# A minibinder for a bacterial Aha1-like domain

The starting design was a 78-residue minibinder, modelled with its third strand paired along a strand of the target, a bacterial Activator of Hsp90 ATPase homologue 1/2-like C-terminal domain-containing protein. All structures and binding effects described here were inferred by computation rather than observed.

Target sequence: MKENDVTLARETDVADSKISIERVFDAPRELVFANWTKAEDVAAWFAPDGFTVLGCDVDAKPGGQWQVTFRSDAGDVHEEFGEFIDVRAPDRLEFTLTQRSNGKSGPKTTVTVNFAEKGGKTHMAFQQSGYTSKDMRDGNAEGWAECFRKLEVHLA

Starting binder sequence: DDDDLEIDDLGGDRYEIRLRDKNADLDELARLLIENPEVTMVIQLPDAPYLLVEMPRGRFAIELDDGEAHVRRVRRFS

Here is the predicted structure of the unmutated complex.
């Protein structure tokens, strides 16, 4: 119970706060946006290094569902899936994201992505919230950093 | 030349970052960093006293302490 006072405060703070990632891509905004909304593009970059995408579906409209299924080198199957809340090409996406691994689902998180054109490049502002622990938050930040590097390569 | 933020490569794994506004906070530092062509990504974690930054030579944590930026190389962001 006493650990709950400190732990609850930290977990509440983590759940109410957001990871913020800003990244610059040397590509037009319309191309970067399409890479988030077309299944063949999502499948090319969405998994971290060491994972193989097994399937990807994307219905990029409000209420549309999406999923990516991928497998680790060790053979474990992982699913990420959710629902689009807002799709405003080429400026903004908002969607839910739930991770499922080894038969267990994590919390439903919310992702927003805003795209701005500056000097012929795209400034992407990414935010994700709804974490249940700092370990989950930090792991997601590292995973996204790896994925965005793959996106950069795919855009080239 | 933009005087608001300067990044000097000191050799090794060391950089010096100088801010024109010595009262800048992490939010302002993040804004200036992402506008610098040597910076490709900036991560803000809630409650962290530093920014995580990707530059050509690697990944760094940048902390403001008494108006000065302290730059430390990190292997991973987590």
């Amino acid at each position: 119970m006493k650990e709950n006072d400190v732990t609850l405060a930290r977990e509440t703070d983590v759940a109410d706060s957001k990871i913020s990632i800003e990244r610059v891509f040397d590509a037009p905004r319309e191309l970067v946006f399409a890479n988030w909304t077309k299944a063949e593009d999502v499948a090319a970059w969405f998994a971290p290094d060491g994972f193989t995408v097994l399937g990807c579906d994307v219905d990029a409209k409000p209420g549309g569902q999406w999923q990516v299924t991928f497998r680790s080198d060790a053979g474990d199957v992982h699913e990420e899936f959710g629902e689009f809340i807002d799709v405003r090409a080429p400026d903004r996406l908002e969607f839910t994201l739930t991770q499922r691994s080894n038969g267990k689902s994590g919390p439903k998180t919310t992702v927003t992505v805003n795209f701005a054109e500056k000097g012929g490049k795209t400034h992407m502002a990414f935010q994700q919230s709804g974490y249940t622990s700092k370990d989950m938050r930090d792991g997601n930040a590292e995973g996204w950093a790896e994925c965005f590097r793959k996106l950069e390569v795919h855009l080239a | 030349d933009d005087d608001d933020l300067e990044i000097d490569d000191l050799g090794g794994d060391r950089y010096e970052i100088r801010l024109r506004d010595k009262n800048a906070d992490l939010d302002e530092l993040a804004r200036l960093l992402i506008e610098n062509p040597e910076v490709t990504m900036v991560i803000q974690l809630p409650d962290a006293p530093y920014l995580l930054v990707e530059m050509p030579r690697g990944r760094f944590a940048i902390e403001l302490d008494d108006g000065e930026a302290h730059v430390r190389r990190v292997r991973r962001f987590s």

Binder Thr40, Val42 and Gln44 formed backbone hydrogen bonds with target Val24, Glu22 and Ser20, respectively. The binder's first helix lay on one side of this pairing, while its fifth strand and tail met the target helix bearing Asp138, Glu142 and Glu146. Every substitution below was made in the binder, and each mutant was compared with the parent sequence, meaning the best design up to that point.

## Proline 46 to phenylalanine, glutamate 54 to arginine

Binder Pro46 rested against target Ser17, Lys18 and Arg137, and Glu54 formed a salt bridge with target Arg23. Taken together, the substitutions appeared to strongly disfavor predicted binding.

Phe46 kept the backbone bond to target Arg137 and added one to Lys18, but Arg54 sat near target Arg149, where repulsion was a plausible cost. Binder Thr40 also lost its strand bond, and Arg14 replaced Arg59 in pairing with target Glu142.

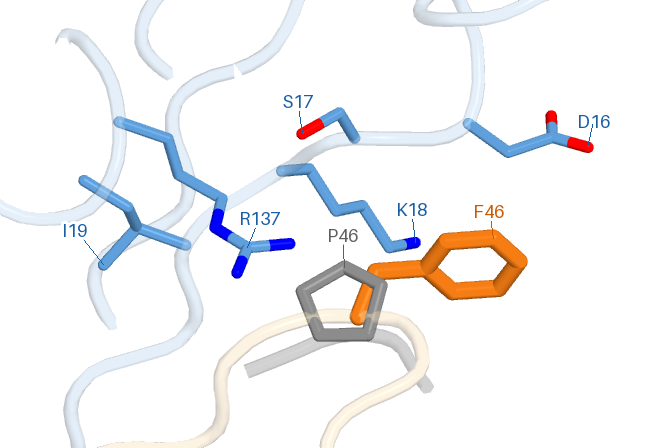
Proline 46 to phenylalanine near target Lys18 and Arg137, with the old side chain gray, the new one orange and target residues blue. Here and below, any dashes link polar atoms that lie close in one sampled model; a bond that most other predictions lack is treated as absent in the text.

## Valine 42 to aspartate, glutamate 54 to isoleucine

Binder Val42 bonded to the backbone of target Glu22, while Glu54 paired with target Arg23. The predicted binding verdict was much worse.

The mutant could not be placed reliably on the target. Aspartate is a poor strand former and would bring negative charge near target Glu22, while isoleucine cannot form a salt bridge, so either might have contributed.

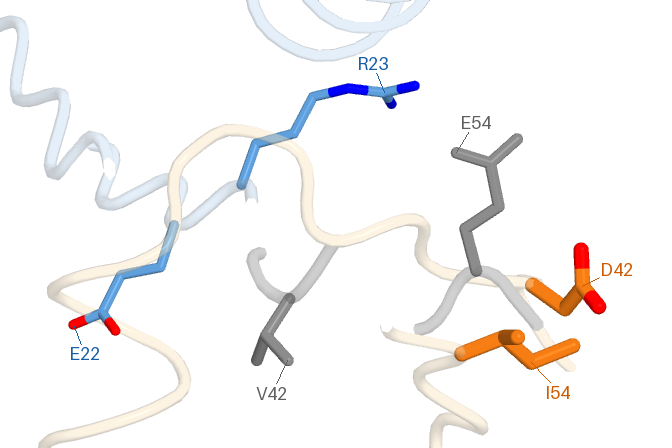
Valine 42 to aspartate and glutamate 54 to isoleucine, laid onto the parent's pose beside target Glu22 and Arg23.

## Isoleucine 34 to tyrosine, phenylalanine 77 to arginine

Binder Ile34, in the first helix, packed against target Glu22 and Val24. Phe77, in the tail, touched target Ala145 and bonded to Glu142 through its backbone. Modelled with the target, this mutant seemed a far weaker binder.

No dependable arrangement emerged. Both substitutions put polar groups on nonpolar contacts, which may have undermined the packing.

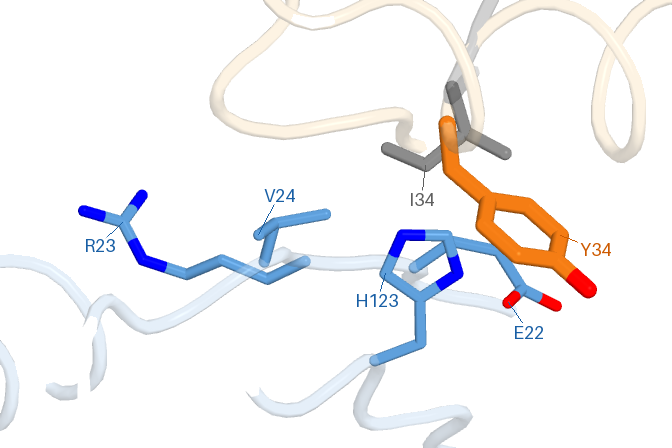
Isoleucine 34 to tyrosine near target Glu22, Val24 and His123.

## Isoleucine 43 to asparagine, glutamate 54 to glutamine

Binder Ile43 lay against target Ile21, and Glu54 supplied a countercharge for target Arg23. After these substitutions, the binder was predicted to bind much more loosely.

Its position on the target became uncertain. Asparagine probably suited the hydrophobic patch poorly, and glutamine kept glutamate's shape without its charge.

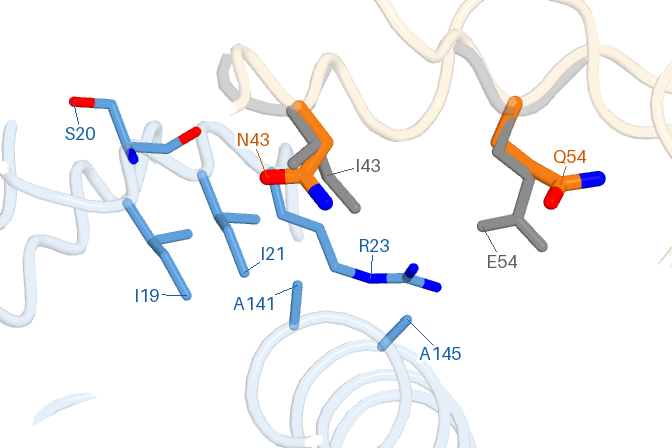
Isoleucine 43 to asparagine and glutamate 54 to glutamine, overlaid on the parent's pose near target Ile21 and Arg23.

## Glutamine 44 to arginine, arginine 76 to glutamate

Binder Gln44 bonded to the backbone of target Ser20, and Arg76 formed salt bridges with target Glu142 and Glu146. For predicted binding, the pair was roughly neutral, and the parent sequence was retained.

Arg44 kept the backbone bond, while Glu76 made no lasting contact. Tolerance of this charge reversal suggested that the Arg76 salt bridges were dispensable, although compensation by Arg44 remained possible.

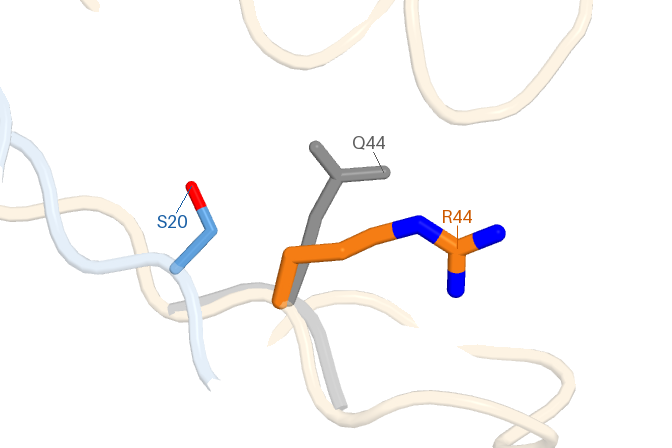
Glutamine 44 to arginine beside target Ser20.

## Threonine 40 to glycine, arginine 59 to leucine

Binder Thr40 paired with the backbone of target Val24, and Arg59 formed a salt bridge with target Glu142. Together, the substitutions appeared to disfavor binding in the model.

The binder shifted, leaving Gly40 only grazing the target strand and Leu59 against target Ala145. Glycine's flexibility may have frayed the pairing, and the new nonpolar contact may not have repaid the lost salt bridge.

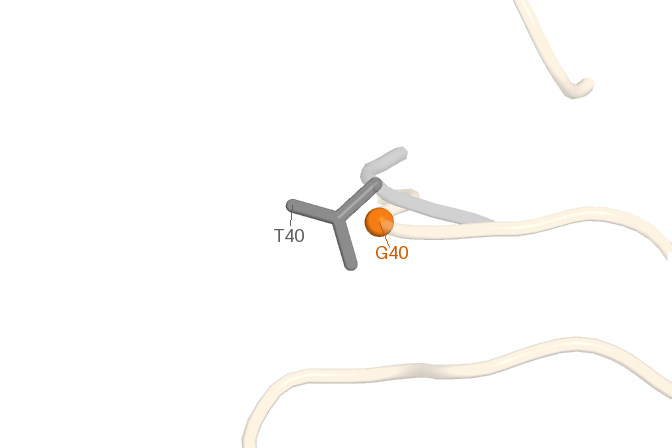
Threonine 40 to glycine, with no target residue near enough to be drawn.

## Isoleucine 43 to leucine, serine 78 to lysine

Binder Ile43 contacted target Ile21, and the terminal Ser78 touched target Asp138. The computed binding verdict was steady, so the parent sequence stayed.

Leu43 still covered target Ile21 and also reached Ala141, while Lys78 found no stable partner. Position 43 seemed to accept another hydrophobic side chain of similar size.

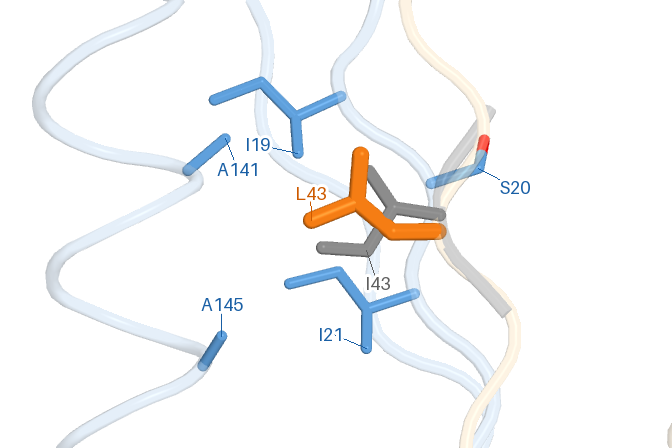
Isoleucine 43 to leucine near target Ile21 and Ala141.

## Methionine 41 to isoleucine, arginine 76 to glutamate

Binder Met41 nestled against target Ile21, Arg23 and Ala145, and Arg76 bridged to target Glu142 and Glu146. The modelled mutant was seemingly a much weaker binder.

It had no trustworthy placement. Because Glu76 had been tolerated in another pairing, suspicion fell on Ile41, whose branching next to the backbone may have fitted poorly.

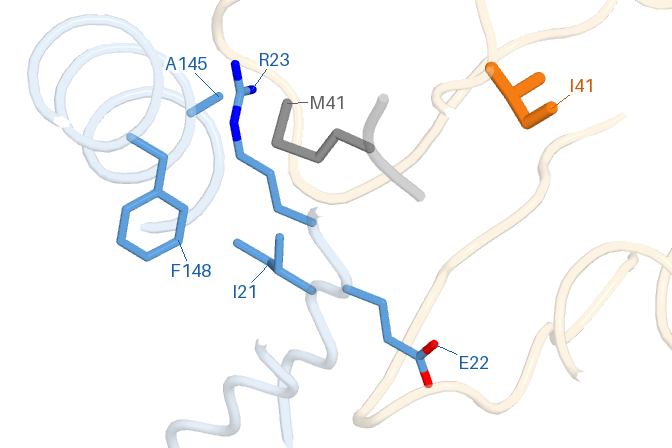
Methionine 41 to isoleucine, superimposed on the parent's pose near target Ile21, Arg23 and Ala145.

## Isoleucine 34 to tyrosine, glutamine 44 to histidine

Binder Ile34 covered target Glu22 and Val24, and Gln44 paired with the backbone of target Ser20. After both substitutions, binding was expected to be far looser.

His44 preserved the backbone bond. Tyr34 touched target Glu22 and His123 and made a backbone bond to Lys118, but left Val24. Binder Pro46 also lost packing against target Ser17 and Arg137. The ring may have been too bulky for the site, though histidine could have contributed.

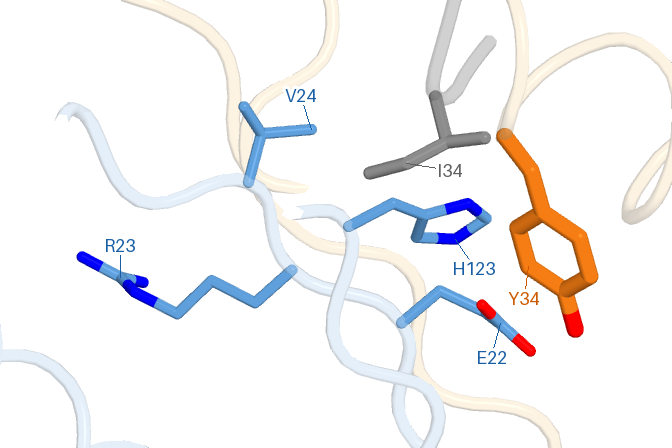
Isoleucine 34 to tyrosine among target Glu22, Arg23, Val24 and His123.

## Isoleucine 34 to serine, glutamate 35 to asparagine

Binder Ile34 sat against target Glu22 and Val24, and its neighbor Glu35 formed a salt bridge with target Lys118. For binding, these substitutions were predicted to be detrimental.

Ser34 hydrogen-bonded to target Glu22 and Asn35 to target Lys118, but both the packing on Val24 and its backbone bond with binder Thr40 disappeared. Neutral hydrogen bonds apparently did not replace a hydrophobic contact and a charge pair.

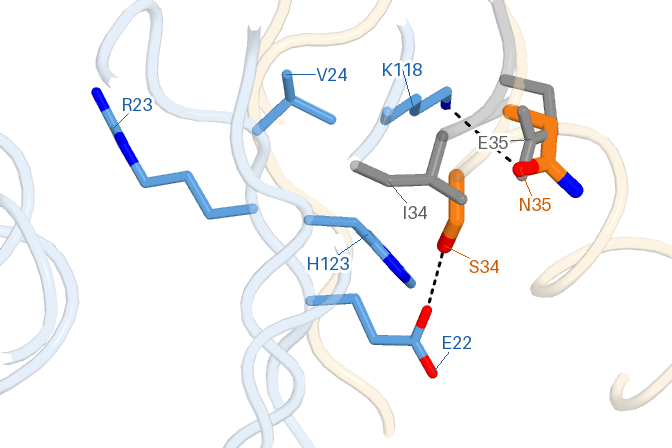
Isoleucine 34 to serine and glutamate 35 to asparagine near target Glu22, Val24 and Lys118.

## Glutamate 35 to arginine, arginine 76 to lysine

Binder Glu35 paired with target Lys118, and Arg76 with target Glu142 and Glu146. In combination, the substitutions appeared to weaken predicted binding.

Arg35 only brushed target Lys118, and Lys76 scarcely reached target Glu142. Given the earlier tolerance at position 76, placing a positive charge opposite Lys118 was the likelier cost.

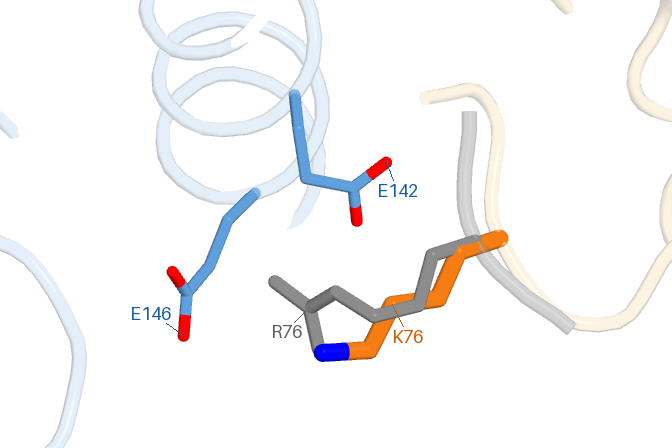
Arginine 76 to lysine near target Glu142 and Glu146.

## Glutamate 54 to lysine, arginine 76 to methionine

Binder Glu54 faced target Arg23, while Arg76 engaged target Glu142 and Glu146. The modelled binding verdict was sharply worse.

No convincing complex formed. Lys54 would have brought positive charge toward target Arg23 and Arg149, a plausible penalty, although Met76 was not tested separately.

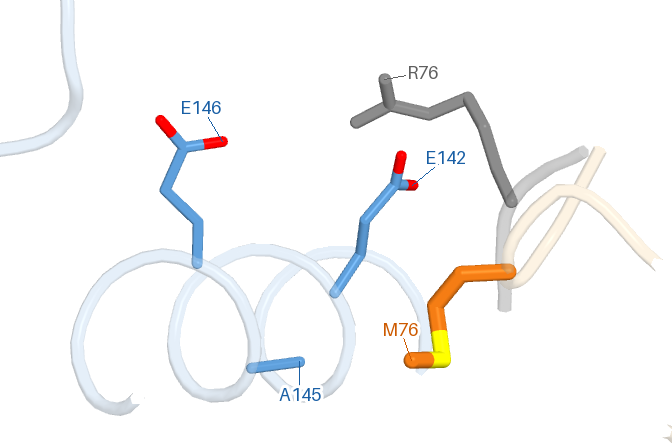
Arginine 76 to methionine near target Glu142, Ala145 and Glu146.

## Methionine 41 to phenylalanine, isoleucine 43 to serine

Binder Met41 and Ile43 both touched target Ile21, with Met41 also reaching Arg23 and Ala145. In the modelled complex, the mutant seemed a far weaker binder.

Its placement was unreliable. A rigid ring may have crowded position 41, while serine would have removed hydrophobic cover at position 43.

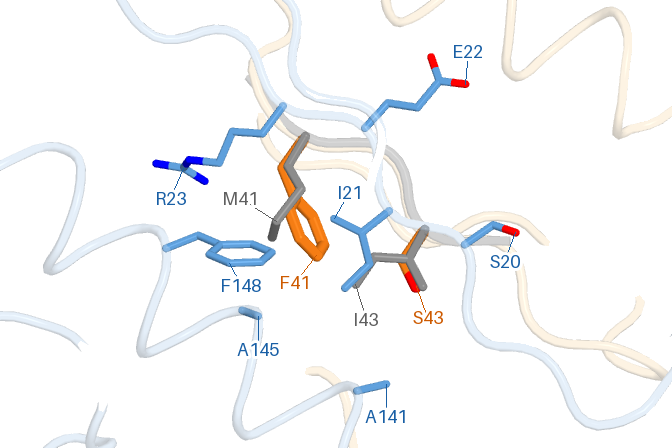
Methionine 41 to phenylalanine and isoleucine 43 to serine around target Ile21, Arg23 and Ala145.

## Glutamate 35 to aspartate, methionine 41 to glutamate

Binder Glu35 formed a salt bridge with target Lys118, and Met41 packed against target Ile21, Arg23 and Ala145. After these substitutions, the binder was predicted to bind tighter, and the mutant became the parent sequence.

Asp35 kept the salt bridge. Glu41 still touched target Ile21 and took over from binder Glu54 as the charge partner of Arg23. Combining packing with charge complementarity may have helped, though neither substitution was tested alone.

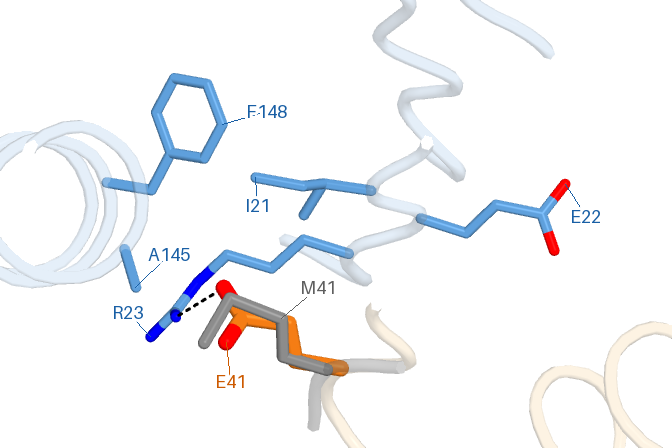
Methionine 41 to glutamate beside target Ile21 and Arg23.

## Isoleucine 34 to lysine, glutamate 41 to alanine

Binder Ile34 contacted target Glu22 and Val24, while the newly installed Glu41 touched target Ile21 and paired with Arg23. For predicted binding, the substitutions were highly detrimental.

Lys34 formed a salt bridge with target Glu22 but left Val24, and Ala41 touched only target Arg23. Binder Glu54 gained salt bridges with target Arg23 and Arg149. These charge pairs seemingly could not offset the lost Val24 packing and the missing polar group at position 41.

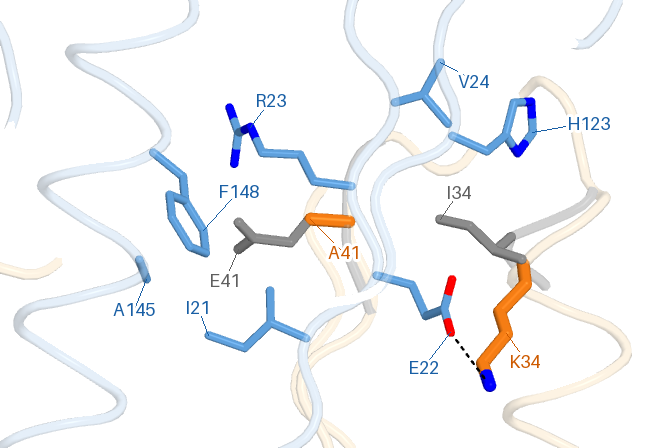
Isoleucine 34 to lysine and glutamate 41 to alanine near target Ile21, Glu22, Arg23 and Val24.

## Glutamate 41 to serine, alanine 48 to lysine

Binder Glu41 engaged target Ile21 and Arg23, whereas Ala48, in a loop, had no persistent target contact. Taken together, the substitutions appeared to favor predicted binding, and both entered the parent sequence.

Ser41 hydrogen-bonded to the backbone of target Glu22 and packed against Arg23, which paired again with binder Glu54. Lys48 formed a salt bridge with target Asp138, despite lying near the positive Arg137. The gain could have come from a reinforced strand pairing, the new loop contact, or both.

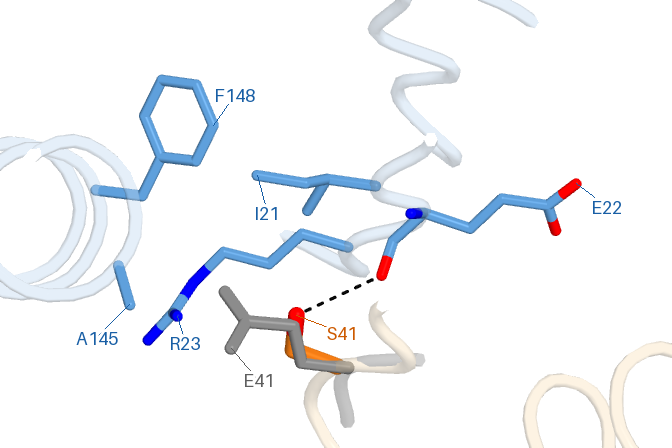
Glutamate 41 to serine near target Ile21, Glu22 and Arg23.

## Aspartate 1 to serine, threonine 40 to serine

Binder Asp1 made no regular target contact, while Thr40 touched target Arg23 and bonded to the backbone of Val24. The predicted binding verdict was essentially unchanged, and neither substitution was kept.

Ser1 likewise found no partner. Ser40 lost the packing but preserved the backbone bond, suggesting that the bond mattered more than threonine's methyl group.

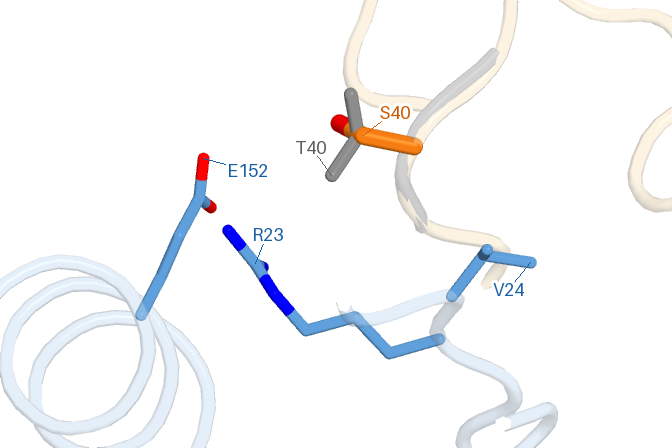
Threonine 40 to serine near target Arg23 and Val24.

## The final design

The best design differed from the start by glutamate 35 to aspartate, methionine 41 to serine (by way of glutamate) and alanine 48 to lysine. It was predicted to bind better than the starting design, with a confidently modelled interface.

Final binder sequence: DDDDLEIDDLGGDRYEIRLRDKNADLDELARLLIDNPEVTSVIQLPDKPYLLVEMPRGRFAIELDDGEAHVRRVRRFS

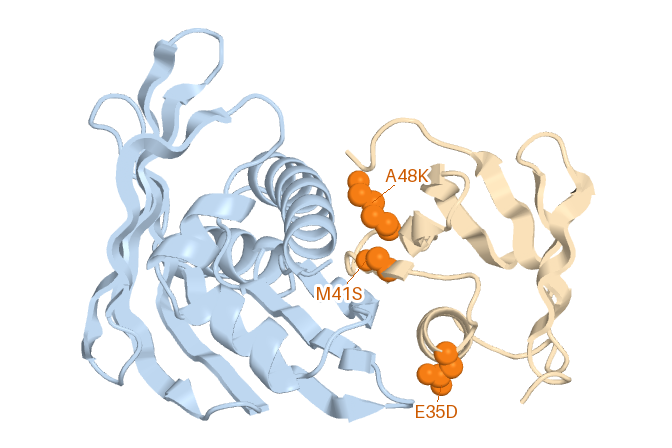
The final complex, with the target pale blue, the binder pale orange and side chains differing from the start shown as orange spheres.

## What the predictions favored for this target

The predictions favored backbone pairing of binder positions 40, 42 and 44 with target Val24, Glu22 and Ser20, supported by aliphatic side chains: isoleucine at 34 against target Val24, and isoleucine or leucine at 43 against target Ile21. Position 41 did best with a polar side chain able to engage target Arg23 or the neighboring backbone.

Around this core, they favored acids at binder positions 35 and 54, facing target Lys118 and Arg23. The best design also paired binder Asp47, Lys48 and Arg59 with target Arg137, Asp138 and Glu142, respectively. Positions 76 and 78 seemed more forgiving.

Because substitutions came in pairs, individual preferences remained inferences. The predictions argued against glycine at 40 or aspartate at 42 in the pairing strand, polar replacements at 34 or 43, alanine, isoleucine or phenylalanine at 41, and positive charge at 35 or 54.